The nanobody covered a mostly helical surface of its target, an HD domain protein, where a patch of leucine and alanine side chains lay beside an aspartate and was edged by tyrosines and polar loops. All structures and binding effects described here came from model predictions, and experiments might show something different.

Target sequence: MNTNALVKDTLFKMIRYFGNDVKRINHAMKVHTFAKAIGESETISDNQLQLLEVAAILHDIGIKESERKYNSSSGTHQEIEGPPIARELLSDFQLESEIVDRICYLIGNHHTYSNVDGIDFQILIEADLLVNIFEDSLSEQAIKLLKEKYFKTKAGIVILECMYGVH

Starting nanobody, numbered sequentially like the target: EVQLVESGGGLVQTGGSLRLSCTASGSMNIFYKMGWYRQVPGTQYELVAGIDSGGSINYEDSVKGRFTISRDNAKNTLYLQMNSLKPEDTGMYYCAGWLLRFLLLSWGQGTQVTVSS

Co-folded model of the target and the binder:
């Protein structure tokens, strides 16, 4: 399966899974776009970029089940429910187990920032934060703190500064 | 770093009242939402009351009508007015603040509330 087909087919699986939850679909598409842009600008390998794009598309896949089981979309509940769902959705793609394991790890930890262990994880966090800043209507002071604590890539910082006028 | 410090706990008889305060070391405008959690002996941590930046408030069912959350941005202080206290309300009460709906930024050391029968 070529790189373009994997990302496209993952996107369709995410859309089918969320169905009429257009808000969640649009969120995932925005995070994917930022993750791709940052990853390309940071010149990560093609294999890392593919892995990152799939993880970004699926990063919130656990929200639907989290709300059903716990009446909650908390970060912890999403992190528990996301990996099994992602593993099932990816099962058709004949991916190496190490790749699937890494995607599931990113999904299972994407709201747990204490142990960011690679550039793929760092980019996913930054992409997700870029979308959540708008969706949660963060104040300028909160955006500056997010930049200071959690943004590390050159591309992610440039995008944040352009979008929100923080320096 | 914004630090949160709770105060106002203590010993009170059933039916009594306490007012908890949570003072932030910086502007509370940074928080997407704030809330009070408690650990009642023998239970897990539970959200007692929350208030978001738009002023929307939620309460755990067992405290509705008895507890009132409020915030004073000028004083950087979050309050929990606790009325009609019951022995079941005994526990350690914590103030917490989130930078995003999922990202806990700060929480305090807690203040003990003990309700005697």
């Amino acid at each position: 399966m070529n790189t373009n087909a994997l990302v496209k087919d993952t996107l369709f699986k995410m859309i089918r899974y969320f169905g009429n939850d257009v808000k969640r679909i649009n969120h995932a598409m925005k995070v994917h776009t930022f993750a791709k842009a940052i990853g390309e600008s940071e010149t990560i390998s093609d294999n890392q970029l593919q892995l990152l794009e799939v993880a970004a598309i699926l990063h919130d896949i656990g929200i639907k089940e989290s709300e059903r089981k716990y009446n909650s979309s908390s970060g912890t509940h999403q992190e528990i429910e996301g990996p099994p769902i992602a593993r099932e959705l990816l099962s058709d793609f004949q991916l190496e187990s190490e790749i699937v394991d890494r995607i599931c790890y990113l999904i299972g930890n994407h709201h747990t920032y204490s142990n960011v262990d690679g550039i793929d994880f760092q980019i996913l966090i930054e992409a997700d934060l870029l979308v959540n800043i708008f969706e949660d209507s963060l104040s300028e002071q909160a955006i500056k703190l997010l930049k200071e604590k959690y943004f590390k890539t050159k591309a992610g910082i440039v995008i944040l500064e352009c979008m929100y006028g923080v320096h | 770093e914004v630090q949160l410090v709770e105060s106002g706990g203590g010993l009170v008889q059933t039916g009594g009242s306490l007012r908890l305060s949570c003072t932030a070391s910086g502007s509370m405008n940074i928080f997407y939402k704030m809330g009070w959690y408690r650990q009642v002996p023998g239970t897990q941590y539970e959200l007692v009351a929350g208030i978001d930046s738009g002023g929307s408030i939620n309460y755990e069912d067992s405290v509705k009508g008895r507890f009132t959350i409020s915030r004073d941005n000028a004083k950087n202080t979050l309050y929990l007015q606790m009325n009609s206290l019951k022995p079941e309300d005994t526990g350690m009460y914590y103030c917490a603040g989130w930078l995003l709906r999922f990202l806990l930024l700060s929480w305090g050391q807690g203040t003990q509330v003990t309700v005697s029968s």

Initially, binder Ile30 (CDR1) and Leu99 and Leu105 (CDR3) gathered around target Leu145, while binder Tyr32, Leu100 and Arg101 surrounded target Asp136. Binder Phe102 and Leu103 reached target His111 and Tyr113, respectively.

## Variant 1: Leu100 to Thr

For this binder, mutating Leu100 to Thr in CDR3 was predicted to help binding. Leucine had rested against target Asn132, Asp136 and Leu138, whereas threonine met Leu146. Binder Arg101 lost its backbone hydrogen bond to target Asp136, but binder Asn29 gained one to target Ser139, and binder Tyr32 and Phe102 reached target Leu138 and Ser74, respectively. The smaller side chain probably let the surrounding loops settle closer. This variant became the current lead.

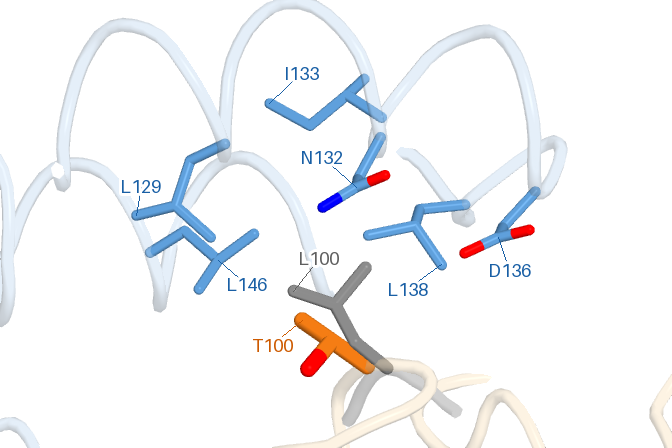
Leu100 (old side chain, gray) to Thr (new, orange), with target residues in blue, including Asn132, Asp136, Leu138 and Leu146. These views use one predicted model apiece and draw its polar contacts as dashes; a bond that most other predictions lack is treated as absent in the text.

## Variant 2: Ser27 to Thr

Modelling placed Ser27 to Thr level with the current lead. Either side chain at this CDR1 position only grazed target Gln141, so the added methyl apparently had little to engage. Serine stayed.

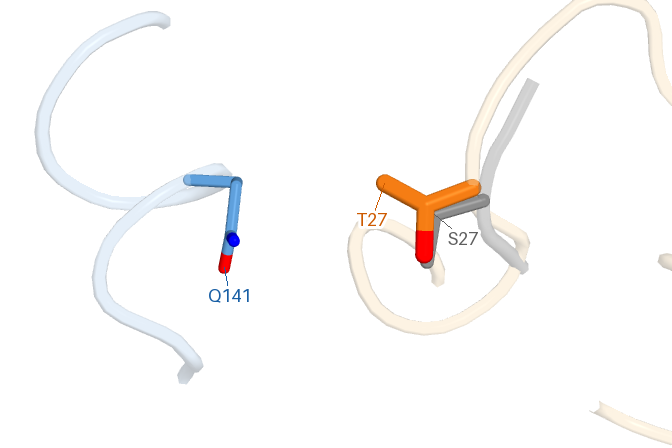
Ser27 to Thr beside target Gln141.

## Variant 3: Leu103 to Gln

Leu103 to Gln, in CDR3, was expected to strengthen the complex. Leucine had lain against target Tyr113 and Tyr150. Glutamine kept the Tyr113 contact and hydrogen-bonded to the backbone of target His111, which a hydrocarbon side chain cannot do. Binder Ile30 also regained contact with target Leu145. The mutation was carried forward.

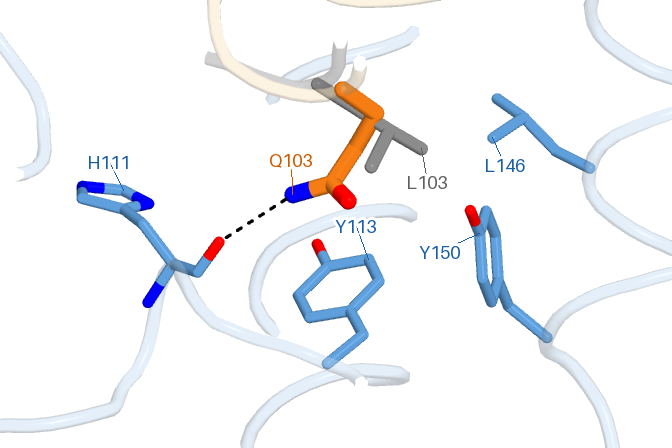
Leu103 to Gln among target His111, Tyr113 and Tyr150.

## Variant 4: Ser53 to Asn

With Ser53 to Asn, the modelled nanobody appeared to bind more tightly. This CDR2 serine had no stable partner on the target, but the longer asparagine hydrogen-bonded to the backbone of target Asp136 and Ser137. That presumably outweighed any repulsion from binder Arg101, now close to target Lys23. Asn53 joined Thr100 and Gln103 in the current lead.

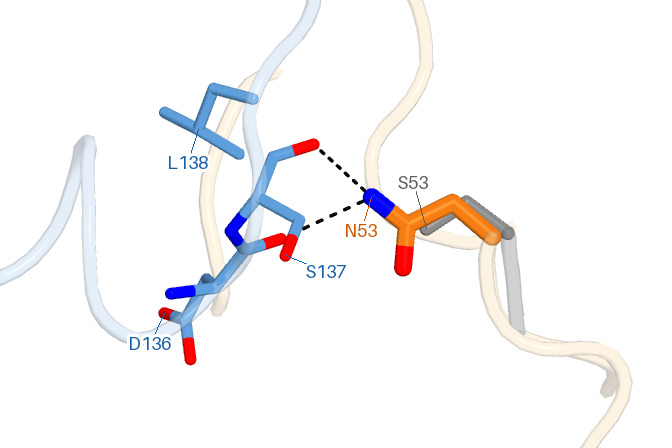
Ser53 to Asn beside target Asp136, Ser137 and Leu138.

## Variant 5: Ile30 to Asn

Ile30 to Asn was predicted to hinder binding severely, and was dropped. The CDR1 isoleucine had covered Gln141, Ala142 and Leu145 on a target helix, and the variant could not be placed reliably on the target. Asparagine is similar in size, so the likely cost was putting an amide against a largely nonpolar surface.

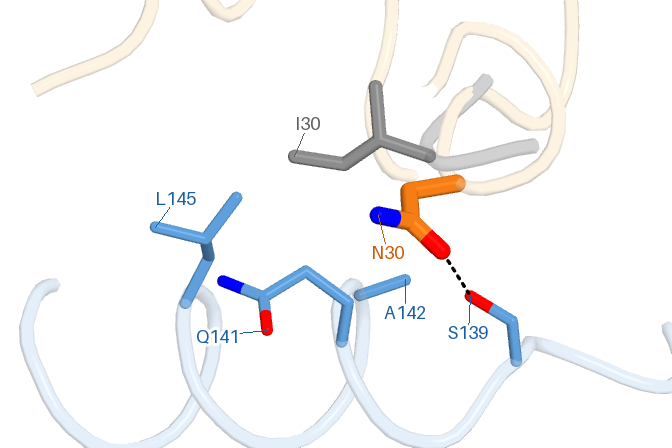
Ile30 to Asn near target Gln141, Ala142 and Leu145.

## Variant 6: Phe102 to Asp

The calculations put Phe102 to Asp about even with the current lead. The CDR3 ring had leaned on target Ser74, Gly75 and His111. Aspartate still touched His111 and hydrogen-bonded both to it and to the Gly75 backbone, so polar contacts seemed to compensate for lost packing. Phenylalanine was retained.

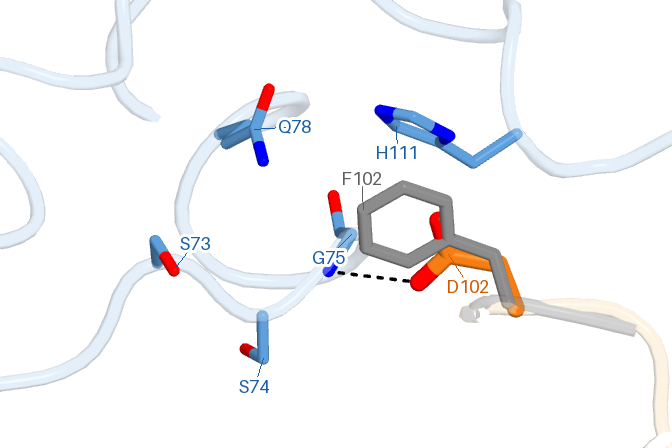
Phe102 to Asp beside target Ser74, Gly75 and His111.

## Variant 7: Gln103 to Leu

Reverting Gln103 to Leu was expected to weaken the complex. Leucine recovered target Tyr150 alongside Tyr113 but gave up the bond to the His111 backbone, and binder Phe102 slipped off target Ser74. The preference for glutamine thus held with Asn53 present, and Gln103 stayed.

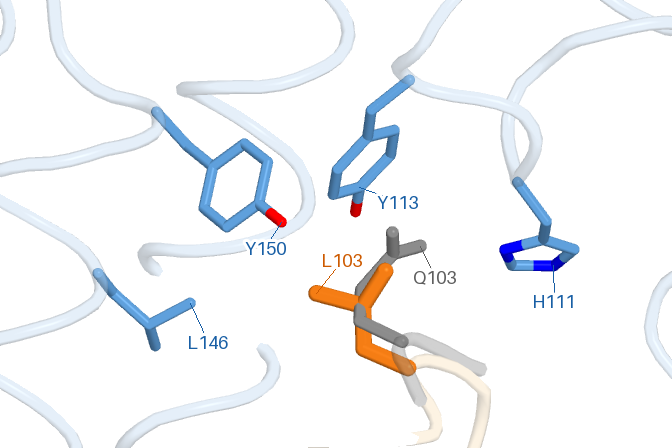
Gln103 to Leu among target His111, Tyr113 and Tyr150.

## Variant 8: Leu99 to Ser

With Leu99 to Ser, predicted binding was far weaker. This CDR3 leucine had nestled against target Ala142, Leu145 and Leu146, and no dependable binding arrangement emerged for the variant. A small hydroxyl side chain probably could not cover that hydrophobic patch. Leucine was kept.

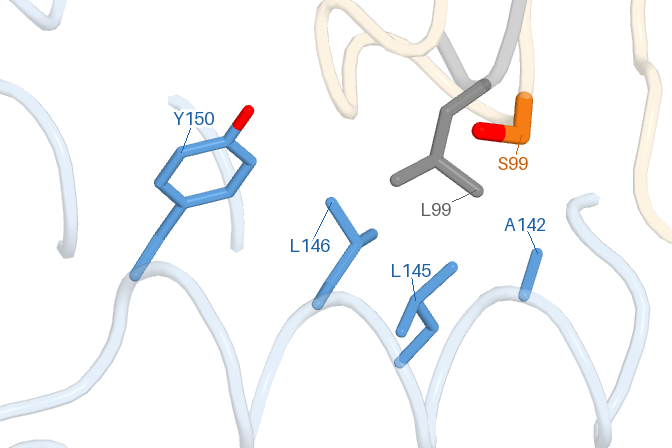
Leu99 to Ser, superimposed on the earlier design's pose, near target Ala142, Leu145 and Leu146.

## Variant 9: Tyr32 to Arg

In the model, Tyr32 to Arg in CDR1 hindered binding. Like tyrosine, arginine lay against target Asp136 and Leu138, and it added a salt bridge to Asp136, while binder Arg101 moved clear of target Lys23. However, binder Ile30 lost target Leu145. The better charge pairing apparently did not repay the disturbed packing, and tyrosine stayed.

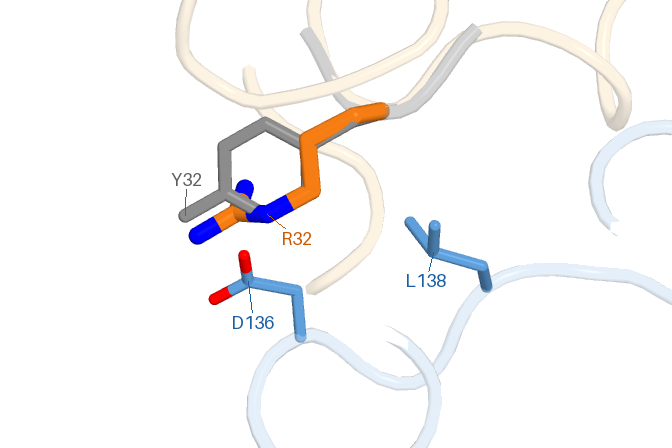
Tyr32 to Arg beside target Asp136 and Leu138.

## Variant 10: Leu99 to Trp

Modelling placed Leu99 to Trp far below the current lead, which stood. Where leucine had fitted against target Ala142, Leu145 and Leu146, tryptophan left the nanobody's placement uncertain. The indole was probably too bulky. Taken with serine, this suggested that the site needed both nonpolar character and moderate size.

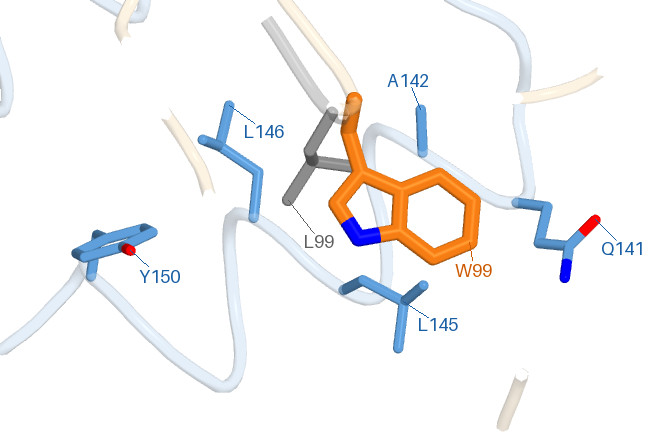
Leu99 to Trp near target Ala142, Leu145 and Leu146.

## Variant 11: Tyr32 to His

Tyr32 to His was expected to weaken the complex, and was not kept. Histidine preserved the contacts with target Asp136 and Leu138, and binder Arg101 no longer approached target Lys23, so the contacts did not explain the loss. Perhaps the smaller, more polar ring covered the site less well.

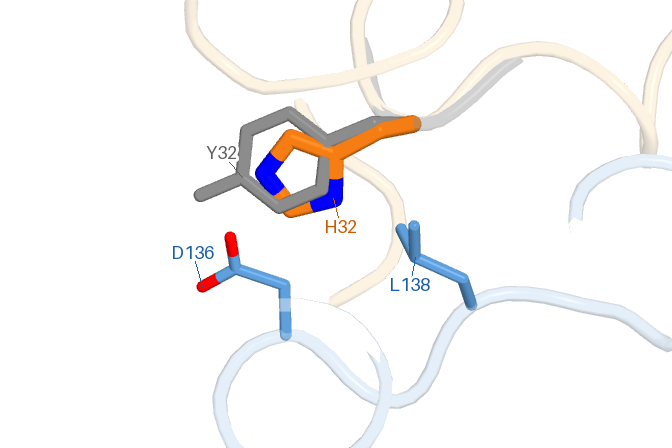
Tyr32 to His beside target Asp136 and Leu138.

## Variant 12: Tyr32 to Glu

With Tyr32 to Glu, the modelled nanobody appeared to bind much less tightly. No convincing complex emerged, but a carboxylate in tyrosine's place would plausibly repel target Asp136 and suit nonpolar Leu138 poorly. The current lead was unchanged.

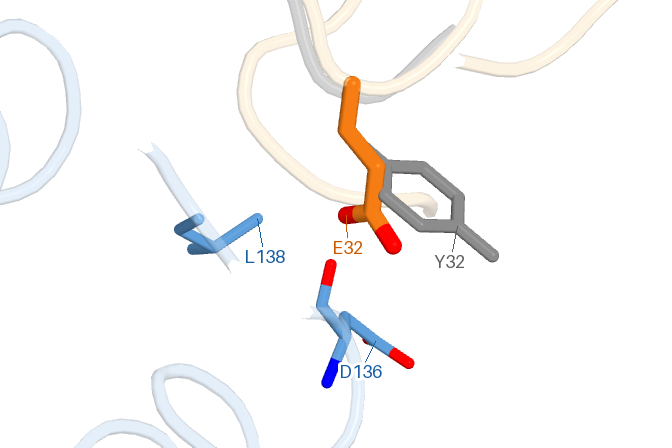
Tyr32 to Glu, superimposed on the earlier design's pose, beside target Asp136 and Leu138.

## Variant 13: Tyr32 to Gly

Tyr32 to Gly was predicted to hinder binding greatly, and was discarded. Glycine scarcely reached target Asp136 and Leu138. Binder Asn53 lost its bond to the Asp136 backbone, and binder Thr100 left target Leu146, suggesting that the ring had also supported neighbouring contacts. Binder Arg101 bonded to target Asn132 and moved away from Lys23, without making up the difference.

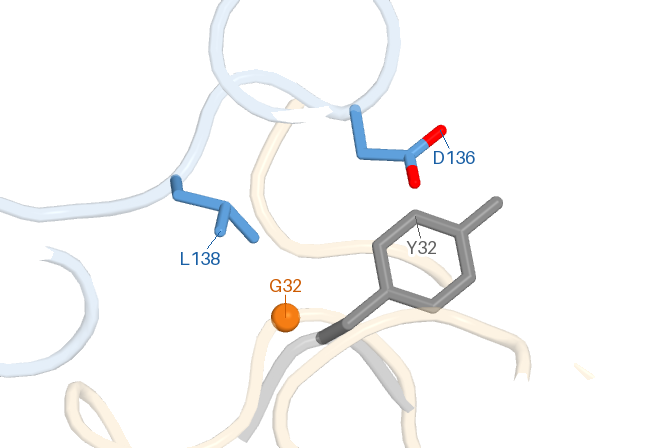
Tyr32 to Gly beside target Asp136 and Leu138.

## Variant 14: Gln103 to Ser

The calculations put Gln103 to Ser far below the current lead. Serine hydrogen-bonded to target Tyr150 but abandoned His111 and Tyr113, while binder Ile30 and Phe102 lost target Leu145 and Ser74, respectively. Glutamine stayed, its advantage probably lying in reach and polarity together.

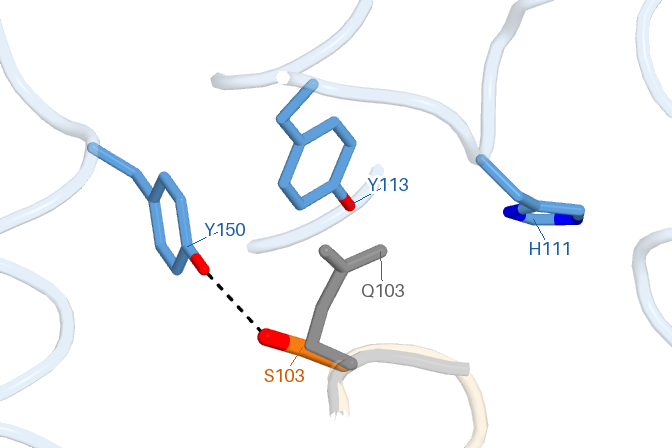
Gln103 to Ser among target His111, Tyr113 and Tyr150.

## Variant 15: Tyr32 to Thr

Tyr32 to Thr was expected to loosen the complex. Threonine touched target Leu138 but no longer Asp136. As with glycine, binder Asn53 and Thr100 lost their respective holds on target Asp136 and Leu146, again hinting that bulk here braced the interface. Binder Ser27 gained a hydrogen bond to target Gln141, and binder Arg101 drew away from target Lys23, but tyrosine remained preferable.

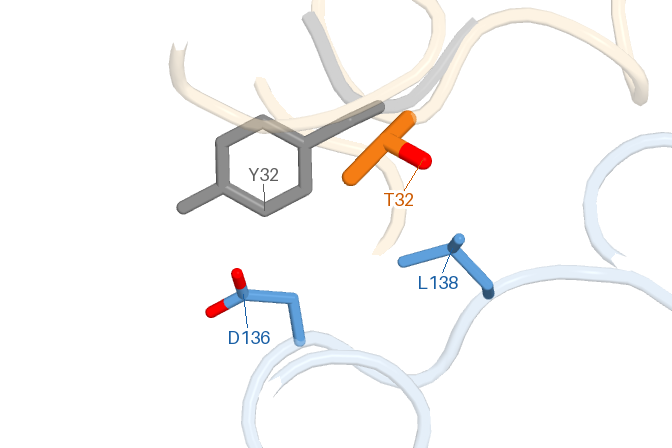
Tyr32 to Thr beside target Asp136 and Leu138.

## Variant 16: Thr100 to Tyr

With Thr100 to Tyr, computed binding was much weaker. Tyrosine exchanged threonine's contact with target Leu146 for Leu129, Asn132, Asp136 and Leu138, hydrogen-bonding to Asn132 and Asp136. Binder Gln103 also gained target Tyr150, and binder Arg101 parted from target Lys23. These seemingly favorable changes did not explain the result, though crowding would fit threonine's advantage over both leucine and tyrosine. Threonine stayed.

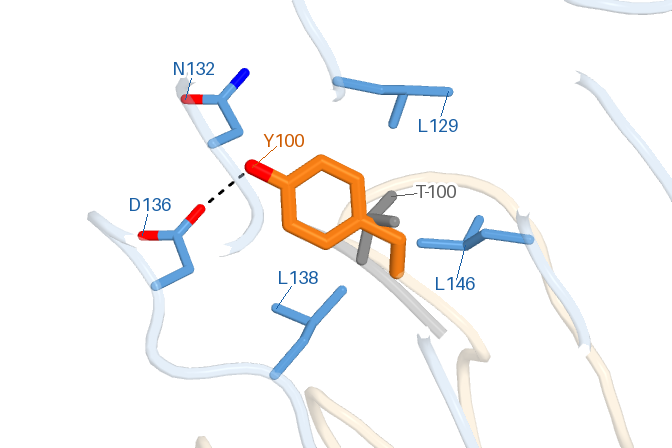
Thr100 to Tyr among target Leu129, Asn132, Asp136, Leu138 and Leu146.

## The final design

The best design combined Ser53 to Asn, Leu100 to Thr and Leu103 to Gln. It was predicted to bind far better than the starting nanobody, with a confidently modelled interface.

Final sequence: EVQLVESGGGLVQTGGSLRLSCTASGSMNIFYKMGWYRQVPGTQYELVAGIDNGGSINYEDSVKGRFTISRDNAKNTLYLQMNSLKPEDTGMYYCAGWLTRFQLLSWGQGTQVTVSS

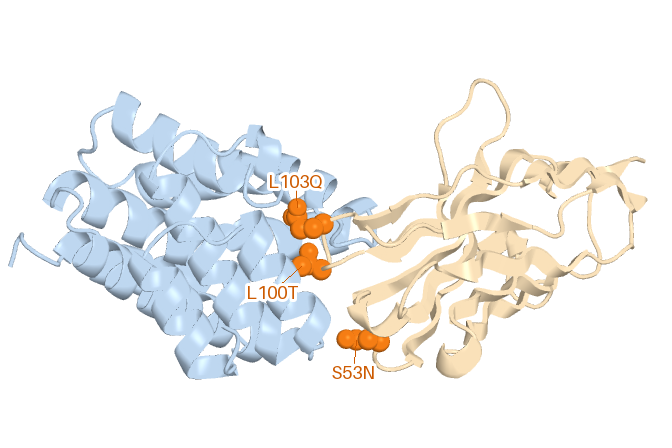
The final complex, with the target pale blue, the binder pale orange and the side chains changed from the start as orange spheres.

Against this target, the predictions favored medium-sized aliphatic side chains, binder Ile30 and Leu99, on the helical patch around target Leu145, and a large neutral aromatic, binder Tyr32, over target Asp136 and Leu138. They preferred compact Thr100 on the binder, along with amides long enough to bond to the target's backbone, Asn53 and Gln103. Binder Arg101, salt-bridged to target Asp136, and binder Leu105, against target Leu145, were also in the interface but were never varied.

Binder position 27 tolerated threonine, and 102 tolerated aspartate. The predictions argued against polar replacements at 30 and 99, bulky rings at 99 and 100, smaller or charged residues at 32, and short or purely nonpolar ones at 103. An extra hydrogen bond or salt bridge did not by itself mean better predicted binding.